Nanobody design against a maleate cis-trans isomerase family protein

The nanobody covers a helical patch and the adjoining loop on a maleate cis-trans isomerase family protein from Actinomycetes. This surface has a hydrophobic centre of tryptophan and aliphatic side chains, with polar and charged groups around its rim. The structures and binding outcomes described here are computed predictions, with no affinity measurements behind them.

Target sequence, possibly one domain of the protein: MATGAEACERALKLYGARRIGVVTPYQPIGDANVVRFFGEIGFEVTKIEGLKCPTAVSIAHVTEDELRRAILAVDGPEVDAIVQCGTNLSMVRLADEAERWLGKPVIAINAATWWMALRENGIREKVYGAGSLLREY

Starting nanobody: QVQLVESGGGLVQPGGSLRLSCAASRSISNYILLGWYRQAPGKERESVASHYGGGDIDYADSVKGRFTISRDNAKNTVYLQMNSLKPEDTAVYYCTTLLDSERRASWGQGTQVTVSS

The two are predicted to dock like this:
């Protein structure tokens, strides 16, 4: 299991989440792979928003407005947590902000990866501005 | 695992300054954490300064405004500038790195800093 996927799984289990919304930079085939992956490890993807980035370079140019819209598109009263996939899609700061808007976990894959790496190494210092996972756990 | 060698420690009077260096055996450009910790006799090791991969820097309250962490990627070196040193800063200072490519943090052997009249 790739480190980012393992980190997301651990984070979702920590939050007790079951039904998730997912934001990706992927085309529909990539989104389908994400839905299958989460289903296989016990999480229901209720909504997924793939930004359909045509190249790795275009992922870096995704705007904050596009990300805000994607976050809102995958949220709902049935959604326990939101996960952002794609290590090249920078959303750590926005995910932290979105948790305040939505009152639920918003997990950027890079924040989860950092959280798992730090905690596995006994580094317990709380990190602010990068989501509740690093701030509280 | 990366090898880390600290240097720059020594004896200094209160109010003095020291600059610690931490030379890494490989690139530190892609990191989760570059950090300085210290341990005084009879005390637990504590975080002093942390440089996170996203650019955020955090300092222990006891050193804010006096200590500065920095790095030089070309030299694979992490620095700790320590100004306005106080006797309570006396400790062994350890460098640590957690690189993106590794799951285990690396630690140096430490350098002694003694602040005394």
């Amino acid at each position: 299991m790739a480190t980012g996927a393992e980190a997301c799984e651990r984070a979702l289990k920590l939050y007790g989440a079951r039904r998730i919304g997912v934001v990706t930079p992927y085309q529909p085939i990539g989104d389908a792979n994400v839905v299958r992956f989460f289903g296989e490890i016990g999480f229901e993807v209720t909504k997924i928003e793939g930004l359909k980035c045509p190249t790795a370079v275009s992922i870096a140019h995704v705007t904050e407005d596009e990300l805000r819209r994607a976050i809102l598109a995958v949220d709902g009263p049935e959604v326990d947590a939101i996960v952002q996939c794609g290590t090249n899609l920078s959303m750590v700061r926005l995910a932290d902000e979105a948790e305040r808007w939505l009152g639920k976990p918003v997990i950027a894959i890079n924040a989860a990866t950092w959280w798992m790496a730090l905690r596995e190494n006994g580094i317990r210092e709380k990190v602010y501005g990068a989501g509740s996972l690093l701030r509280e756990y | 695992q990366v090898q880390l060698v600290e240097s720059g420690g020594g004896l200094v009077q209160p109010g003095g300054s020291l600059r610690l260096s931490c030379a890494a055996s490989r690139s530190i450009s892609n990191y989760i954490l570059l950090g300085w910790y210290r341990q005084a006799p009879g005390k637990e090791r504590e975080s002093v300064a942390s440089h996170y991969g996203g650019g955020d820097i955090d300092y222990a309250d006891s050193v804010k405004g006096r200590f500065t962490i920095s790095r030089d990627n070309a030299k694979n070196t992490v620095y700790l500038q320590m100004n306005s040193l106080k006797p309570e800063d006396t400790a062994v200072y350890y460098c640590t790195t957690l690189l993106d490519s590794e799951r285990r943090a690396s630690w140096g052997q430490g350098t002694q800093v003694t602040v005394s009249s």

Residues are numbered sequentially along each chain, without an antibody numbering scheme. In the starting model, the binder's Ile32 and Leu33 (CDR1), Tyr52 (CDR2) and Leu98 (CDR3) together cover the target's Trp114, Ala117, Leu118, Ile123 and Val127. The binder's Arg103 forms salt bridges to target Glu6 and Glu120, and its backbone, like that of Ala105, hydrogen-bonds to target Asn121. Binder Asp56 pairs with target Arg93, while the framework's Tyr37 and Ser47 meet target Glu125.

Each step makes several replacements in the parent sequence, meaning the best design up to that point, and is compared with it.

1. Next to the parent sequence, the L33F+G53W+G54V variant is predicted to bind about equally well. In CDR1, Phe33 keeps the leucine's contacts with target Leu118 and Ile123. In CDR2, Gly53 only grazes target Trp114, whereas Trp53 lies against Trp114, Val127, Ala130 and Leu134; Val54 makes only glancing contacts. Binder Asp100 also reaches Trp114. However, the binder's Tyr37 loses its hold on target Glu125, and Ser47 trades packing there for a hydrogen bond. Gains and losses may cancel, and the parent is kept.

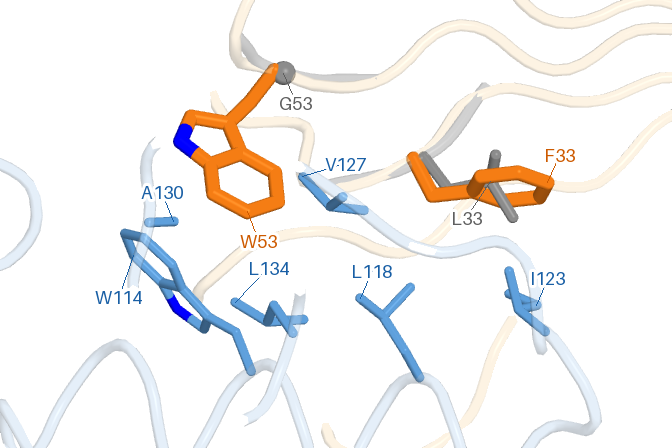
G53W and L33F near target Trp114, Leu118, Ile123 and Val127, with the old binder laid onto the new pose, old side chains gray, new ones orange and target residues blue. In every panel, a dashed line is a polar contact in that particular model; the text follows the consensus of the predictions, so the two can differ.

2. G53P+D100F pushes predicted binding downward. Neither original residue does much at the interface: Gly53 brushes target Trp114, and Asp100 in CDR3 has no lasting contact. The variant cannot be placed reliably on the target, so contacts do not explain the loss. Proline restricts the backbone and phenylalanine puts a bulky ring in place of a charge, but their effects cannot be separated here.

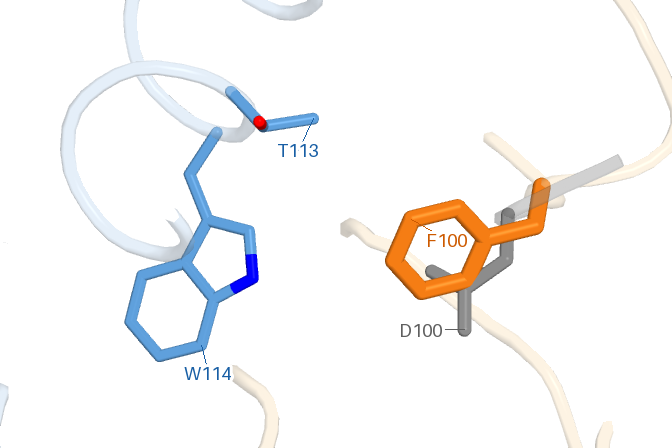
D100F beside target Thr113 and Trp114.

3. Adding Y52D+G54Q+L98S to the binder should make binding weaker. In the parent, Tyr52 rests on target Val127, Leu98 covers target Ala117 and Leu118, and Gly54 sits at the edge of Trp114. The variant has no dependable binding mode. Aspartate and serine are small, polar substitutes for side chains that shield nonpolar surface, which is a plausible cause, although Gln54 may contribute.

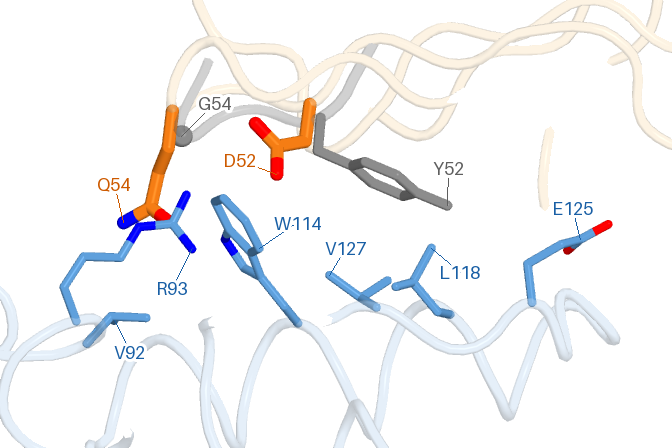
Y52D and G54Q, overlaid on the parent's pose, near target Arg93, Trp114, Leu118 and Val127.

4. Modelling suggests that, upon I32E+Y52R+R103V, the binder loses affinity for the target. Charges replace Ile32, which lies on target Trp114 and Leu118, and Tyr52, which lies on Val127. Valine at 103 cannot reproduce the arginine's salt bridges to target Glu6 and Glu120. The new pose is uncertain, but adding charge over the hydrophobic centre while removing it from the acidic rim looks like a poor match in both places.

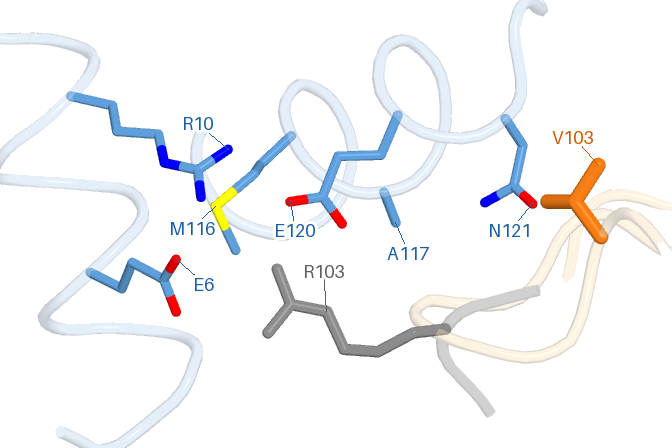
R103V, overlaid on the parent's pose, with target Glu6, Arg10, Glu120 and Asn121.

5. The G54N+R103L+A105V variant is expected to be a weaker binder than the parent sequence. Leucine removes the charge that Arg103 offers the target's glutamates, valine adds branching where Ala105 fits against target Asn121, and asparagine replaces a flexible CDR2 glycine. No trustworthy pose emerges. The missing salt bridges are a reasonable suspect, though the other replacements may also matter.

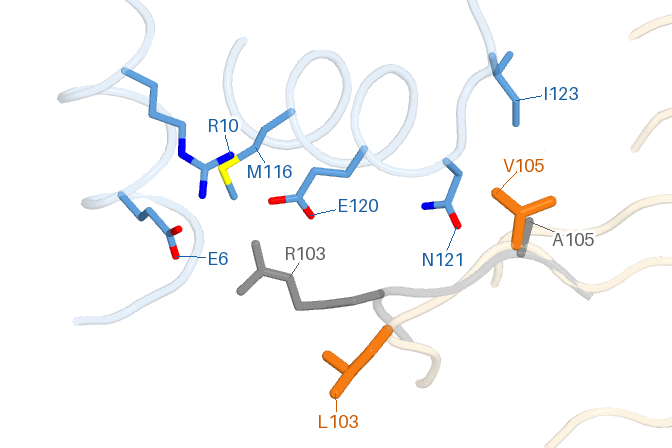
R103L and A105V, overlaid on the parent's pose, near target Glu6, Glu120, Asn121 and Ile123.

6. Predicted binding after L33M+G53I+A105T is about the same. Met33 touches target Leu118 and Ile123 more lightly than leucine does, while Ile53 makes the firm contact with Trp114 that glycine lacks. Thr105 preserves both the packing and the backbone hydrogen bond at target Asn121, so a branched side chain can fit there. Binder Tyr52 gains contact with target Leu118 and Glu125, but Tyr37 and Ser47 let go of Glu125, and binder Asp58 comes close to its like charge. The changes appear to balance, and the parent stays.

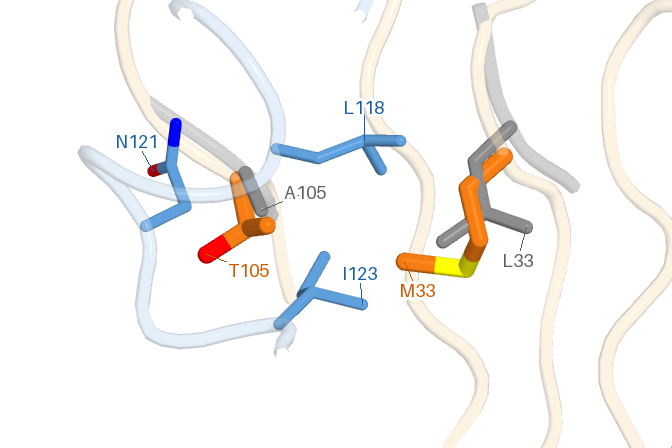
A105T and L33M with target Leu118, Asn121 and Ile123.

7. Compared with the parent sequence, the L33E+Y52F+D56L variant is predicted to bind worse. Glu33 brings a carboxylate to the position that covers target Leu118 and Ile123. Phe52 retains the ring that meets target Val127, and Leu56 gives up the salt bridge to target Arg93. With no reliable model of the complex, the cause is open, although burying a charge at 33 would probably be costly.

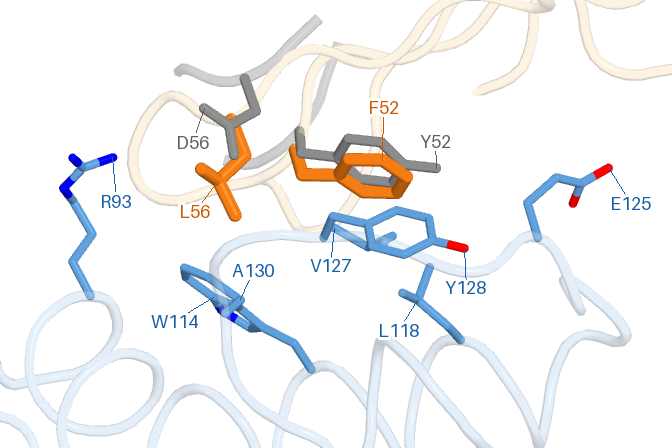
Y52F and D56L near target Arg93, Leu118, Val127 and Tyr128.

8. L33P+G53L moves predicted binding down, and the variant finds no well-defined position on the target. Leucine at 53 resembles the isoleucine accommodated beside target Trp114 in step 6. Suspicion therefore leans toward Pro33, which shortens the side chain facing target Leu118 and Ile123 and removes a backbone NH, possibly distorting CDR1.

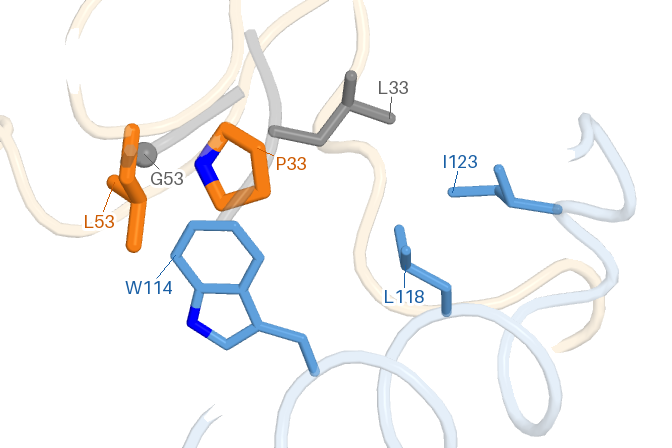
G53L and L33P, overlaid on the parent's pose, with target Trp114, Leu118 and Ile123.

9. Introducing R103N+R104L should weaken binding. These neighbouring CDR3 arginines have different roles in the parent: Arg103 pairs with target Glu6 and Glu120, while Arg104 merely skims Asn121. Asparagine is polar but short and neutral. Although the variant's contacts cannot be established, the replacement at 103 seems to have more to lose.

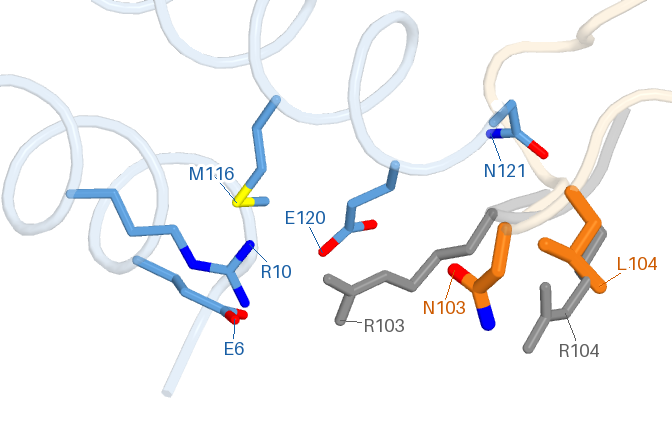
R103N and R104L, overlaid on the parent's pose, near target Glu6, Glu120 and Asn121.

10. In the model, Y52I+G53R+R104Y costs the binder affinity. Ile52 removes the aromatic ring from target Val127, Arg53 places a long, charged side chain near target Trp114, and Tyr104 alters a marginal contact with Asn121. The pose is again unresolved. Charge beside the hydrophobic centre may be unwelcome, but no single replacement can be blamed.

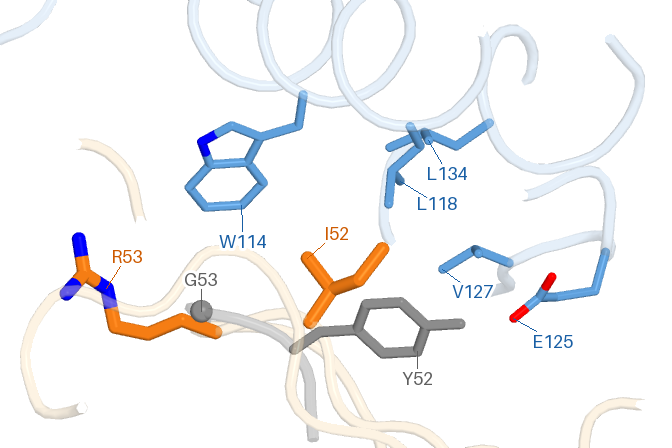
Y52I and G53R near target Trp114, Leu118, Val127 and Leu134.

11. The G53P+D58S variant is predicted to be a stronger binder than the parent sequence. Pro53 settles against target Trp114, which glycine hardly reaches. Proline rings often stack well on aromatic faces, and this one may also stiffen CDR2. Neither Asp58 nor Ser58 makes a persistent contact, though removing the acid could ease repulsion from target Glu125. G53P also appears in step 2, so its companion replacement evidently matters. Both replacements are carried forward into the new parent.

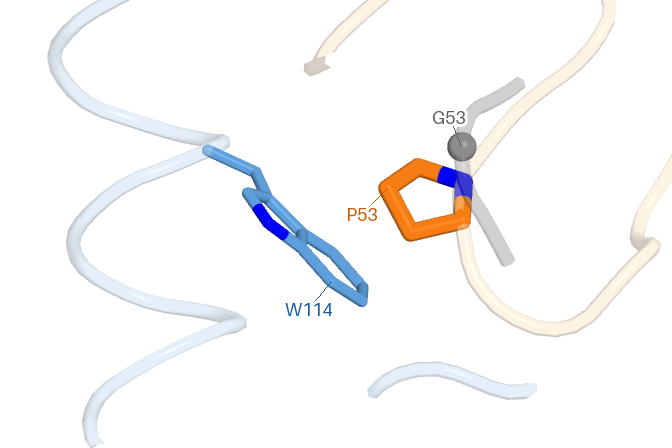
G53P beside target Trp114.

12. Computed binding after P53I+R103Q+A105L is much weaker. The variant gives up the proline on target Trp114, neutralises the residue that pairs with Glu6 and Glu120, and enlarges the alanine against Asn121. It has no credible pose. Since Ile53 is accommodated in step 6, the CDR3 replacements are likelier causes, although losing the proline may add to the drop.

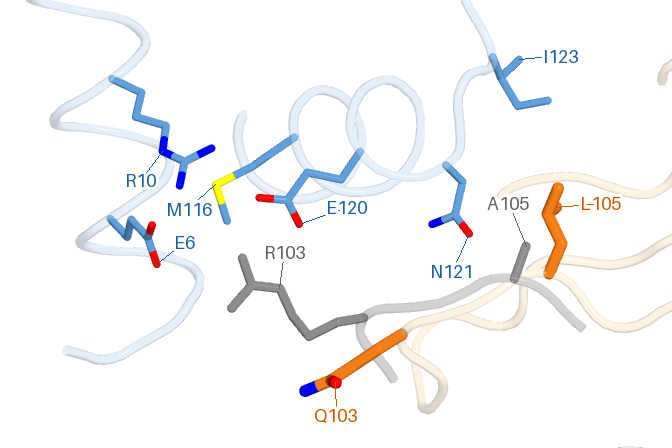
R103Q and A105L with target Glu6, Glu120, Asn121 and Ile123.

13. Against the parent sequence, the L33Y+R103K variant is predicted to bind far worse. Tyr33 brings a ring and a hydroxyl to target Leu118 and Ile123, where step 1 accommodates phenylalanine. Lys103 keeps the positive charge but lacks arginine's reach and its broad hydrogen-bonding guanidinium group. Either difference could matter, and the modelled complex is too uncertain to distinguish them.

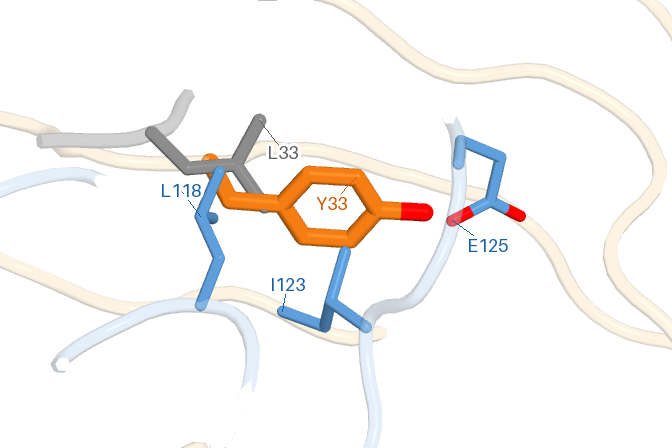
L33Y near target Leu118, Ile123 and Glu125.

14. P53W+R103K lowers predicted binding. Trp53 keeps contact with target Trp114 and extends to Leu134. Lys103 retains the backbone hydrogen bond to target Asn121 but forms no salt bridge to Glu6 or Glu120. This suggests that positive charge alone is insufficient at 103, though exchanging the rigid proline may also cost something. The parent from step 11 remains.

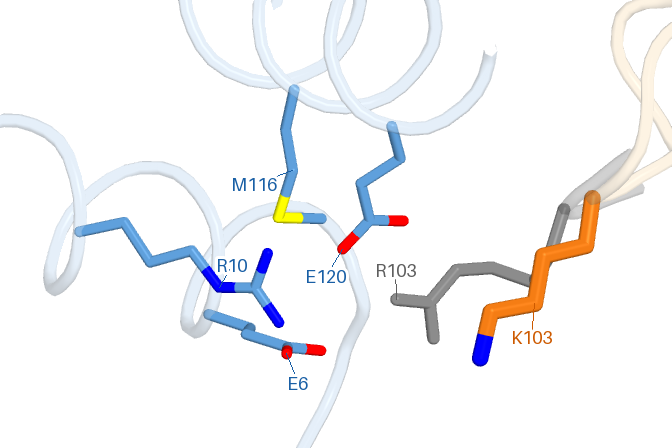
R103K with target Glu6, Arg10, Met116 and Glu120.

15. Adding Y52P+L98A+R104L should make binding tighter. The nanobody shifts on the target. Pro52 lies on target Trp114 in place of the tyrosine's contact with Val127, while Ala98 gives up the leucine's packing on Ala117, Leu118 and Asn121, leaving a light touch on Asn121. Leu104, like the arginine, only skims Asn121. Binder Ile32 leaves target Trp114 and Leu118 and gains Thr113, and Leu33 loses target Ile123. Binder Ser50 and Asp56 now meet target Trp114 and Val92, respectively. These exchanges do not clearly explain the gain. The variant becomes the parent.

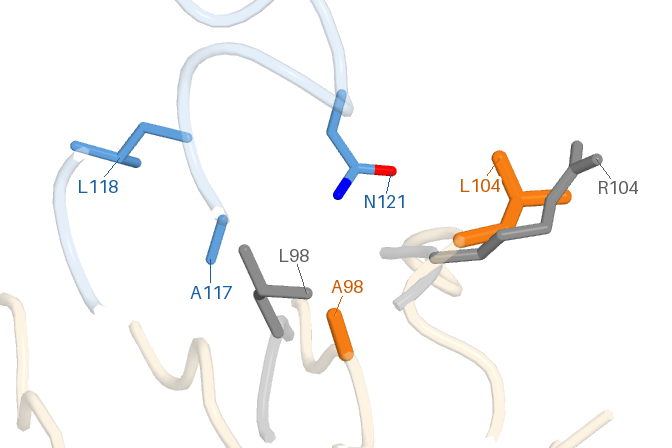
L98A and R104L near target Ala117, Leu118 and Asn121.

16. Modelling suggests that, with P52Y+D56L+A98L, the binder gains affinity for the target. The pose shifts again and earlier contacts return. Tyr52 covers target Leu118 and Val127, Leu98 covers Ala117 and Leu118, Ile32 returns to Trp114 and Leu118, and Leu33 regains Ile123. Leu56 exchanges the aspartate's packing on target Val92 for light contacts with Arg93, Val127, Tyr128 and Ala130. Because positions 52 and 98 revert, this variant differs from the step 11 design only by D56L+R104L. That pair is thus favourable in this background, although both leucines are peripheral and their contacts do not show why. The variant is kept.

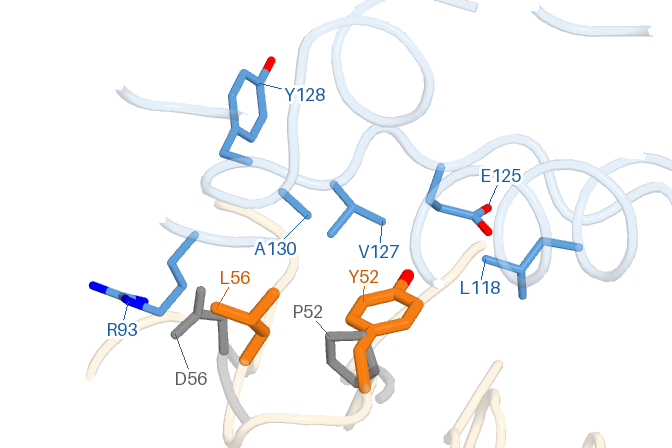
D56L and P52Y, with the old binder laid onto the new pose, near target Arg93, Leu118, Val127 and Tyr128.

The best design overall comes from step 16 and carries G53P+D56L+D58S+R104L. It is predicted to bind far better than the starting nanobody, with a confidently modelled interface.

Final nanobody: QVQLVESGGGLVQPGGSLRLSCAASRSISNYILLGWYRQAPGKERESVASHYPGGLISYADSVKGRFTISRDNAKNTVYLQMNSLKPEDTAVYYCTTLLDSERLASWGQGTQVTVSS

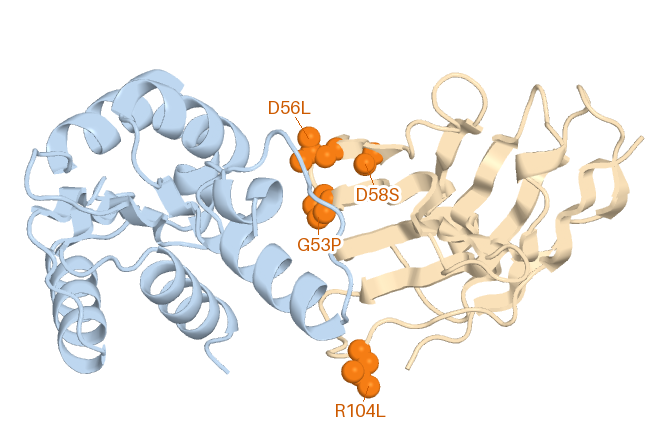
The whole final complex, with the target pale blue, the binder pale orange and the side chains that differ from the start shown as orange spheres.

The predictions favor a binder that covers the target's Trp114, Ala117, Leu118, Ile123 and Val127 with hydrophobic side chains: Ile32, Leu33 and Leu98, the aromatic Tyr52, and a compact Pro53 against the tryptophan. At the rim they favor Arg103 paired with target Glu120, a small residue at 105, backbone hydrogen bonds from 103 and 105 to target Asn121, and Tyr37 and Ser47 against target Glu125. The starting salt bridge to target Arg93 appears dispensable, and binder positions 56, 58 and 104 do well with neutral side chains. The changes to avoid are charges at 32, 33, 52 or 53, proline or tyrosine at 33, and any replacement of Arg103, even by lysine. Every variant containing one of these is predicted to bind worse, though none tests it alone.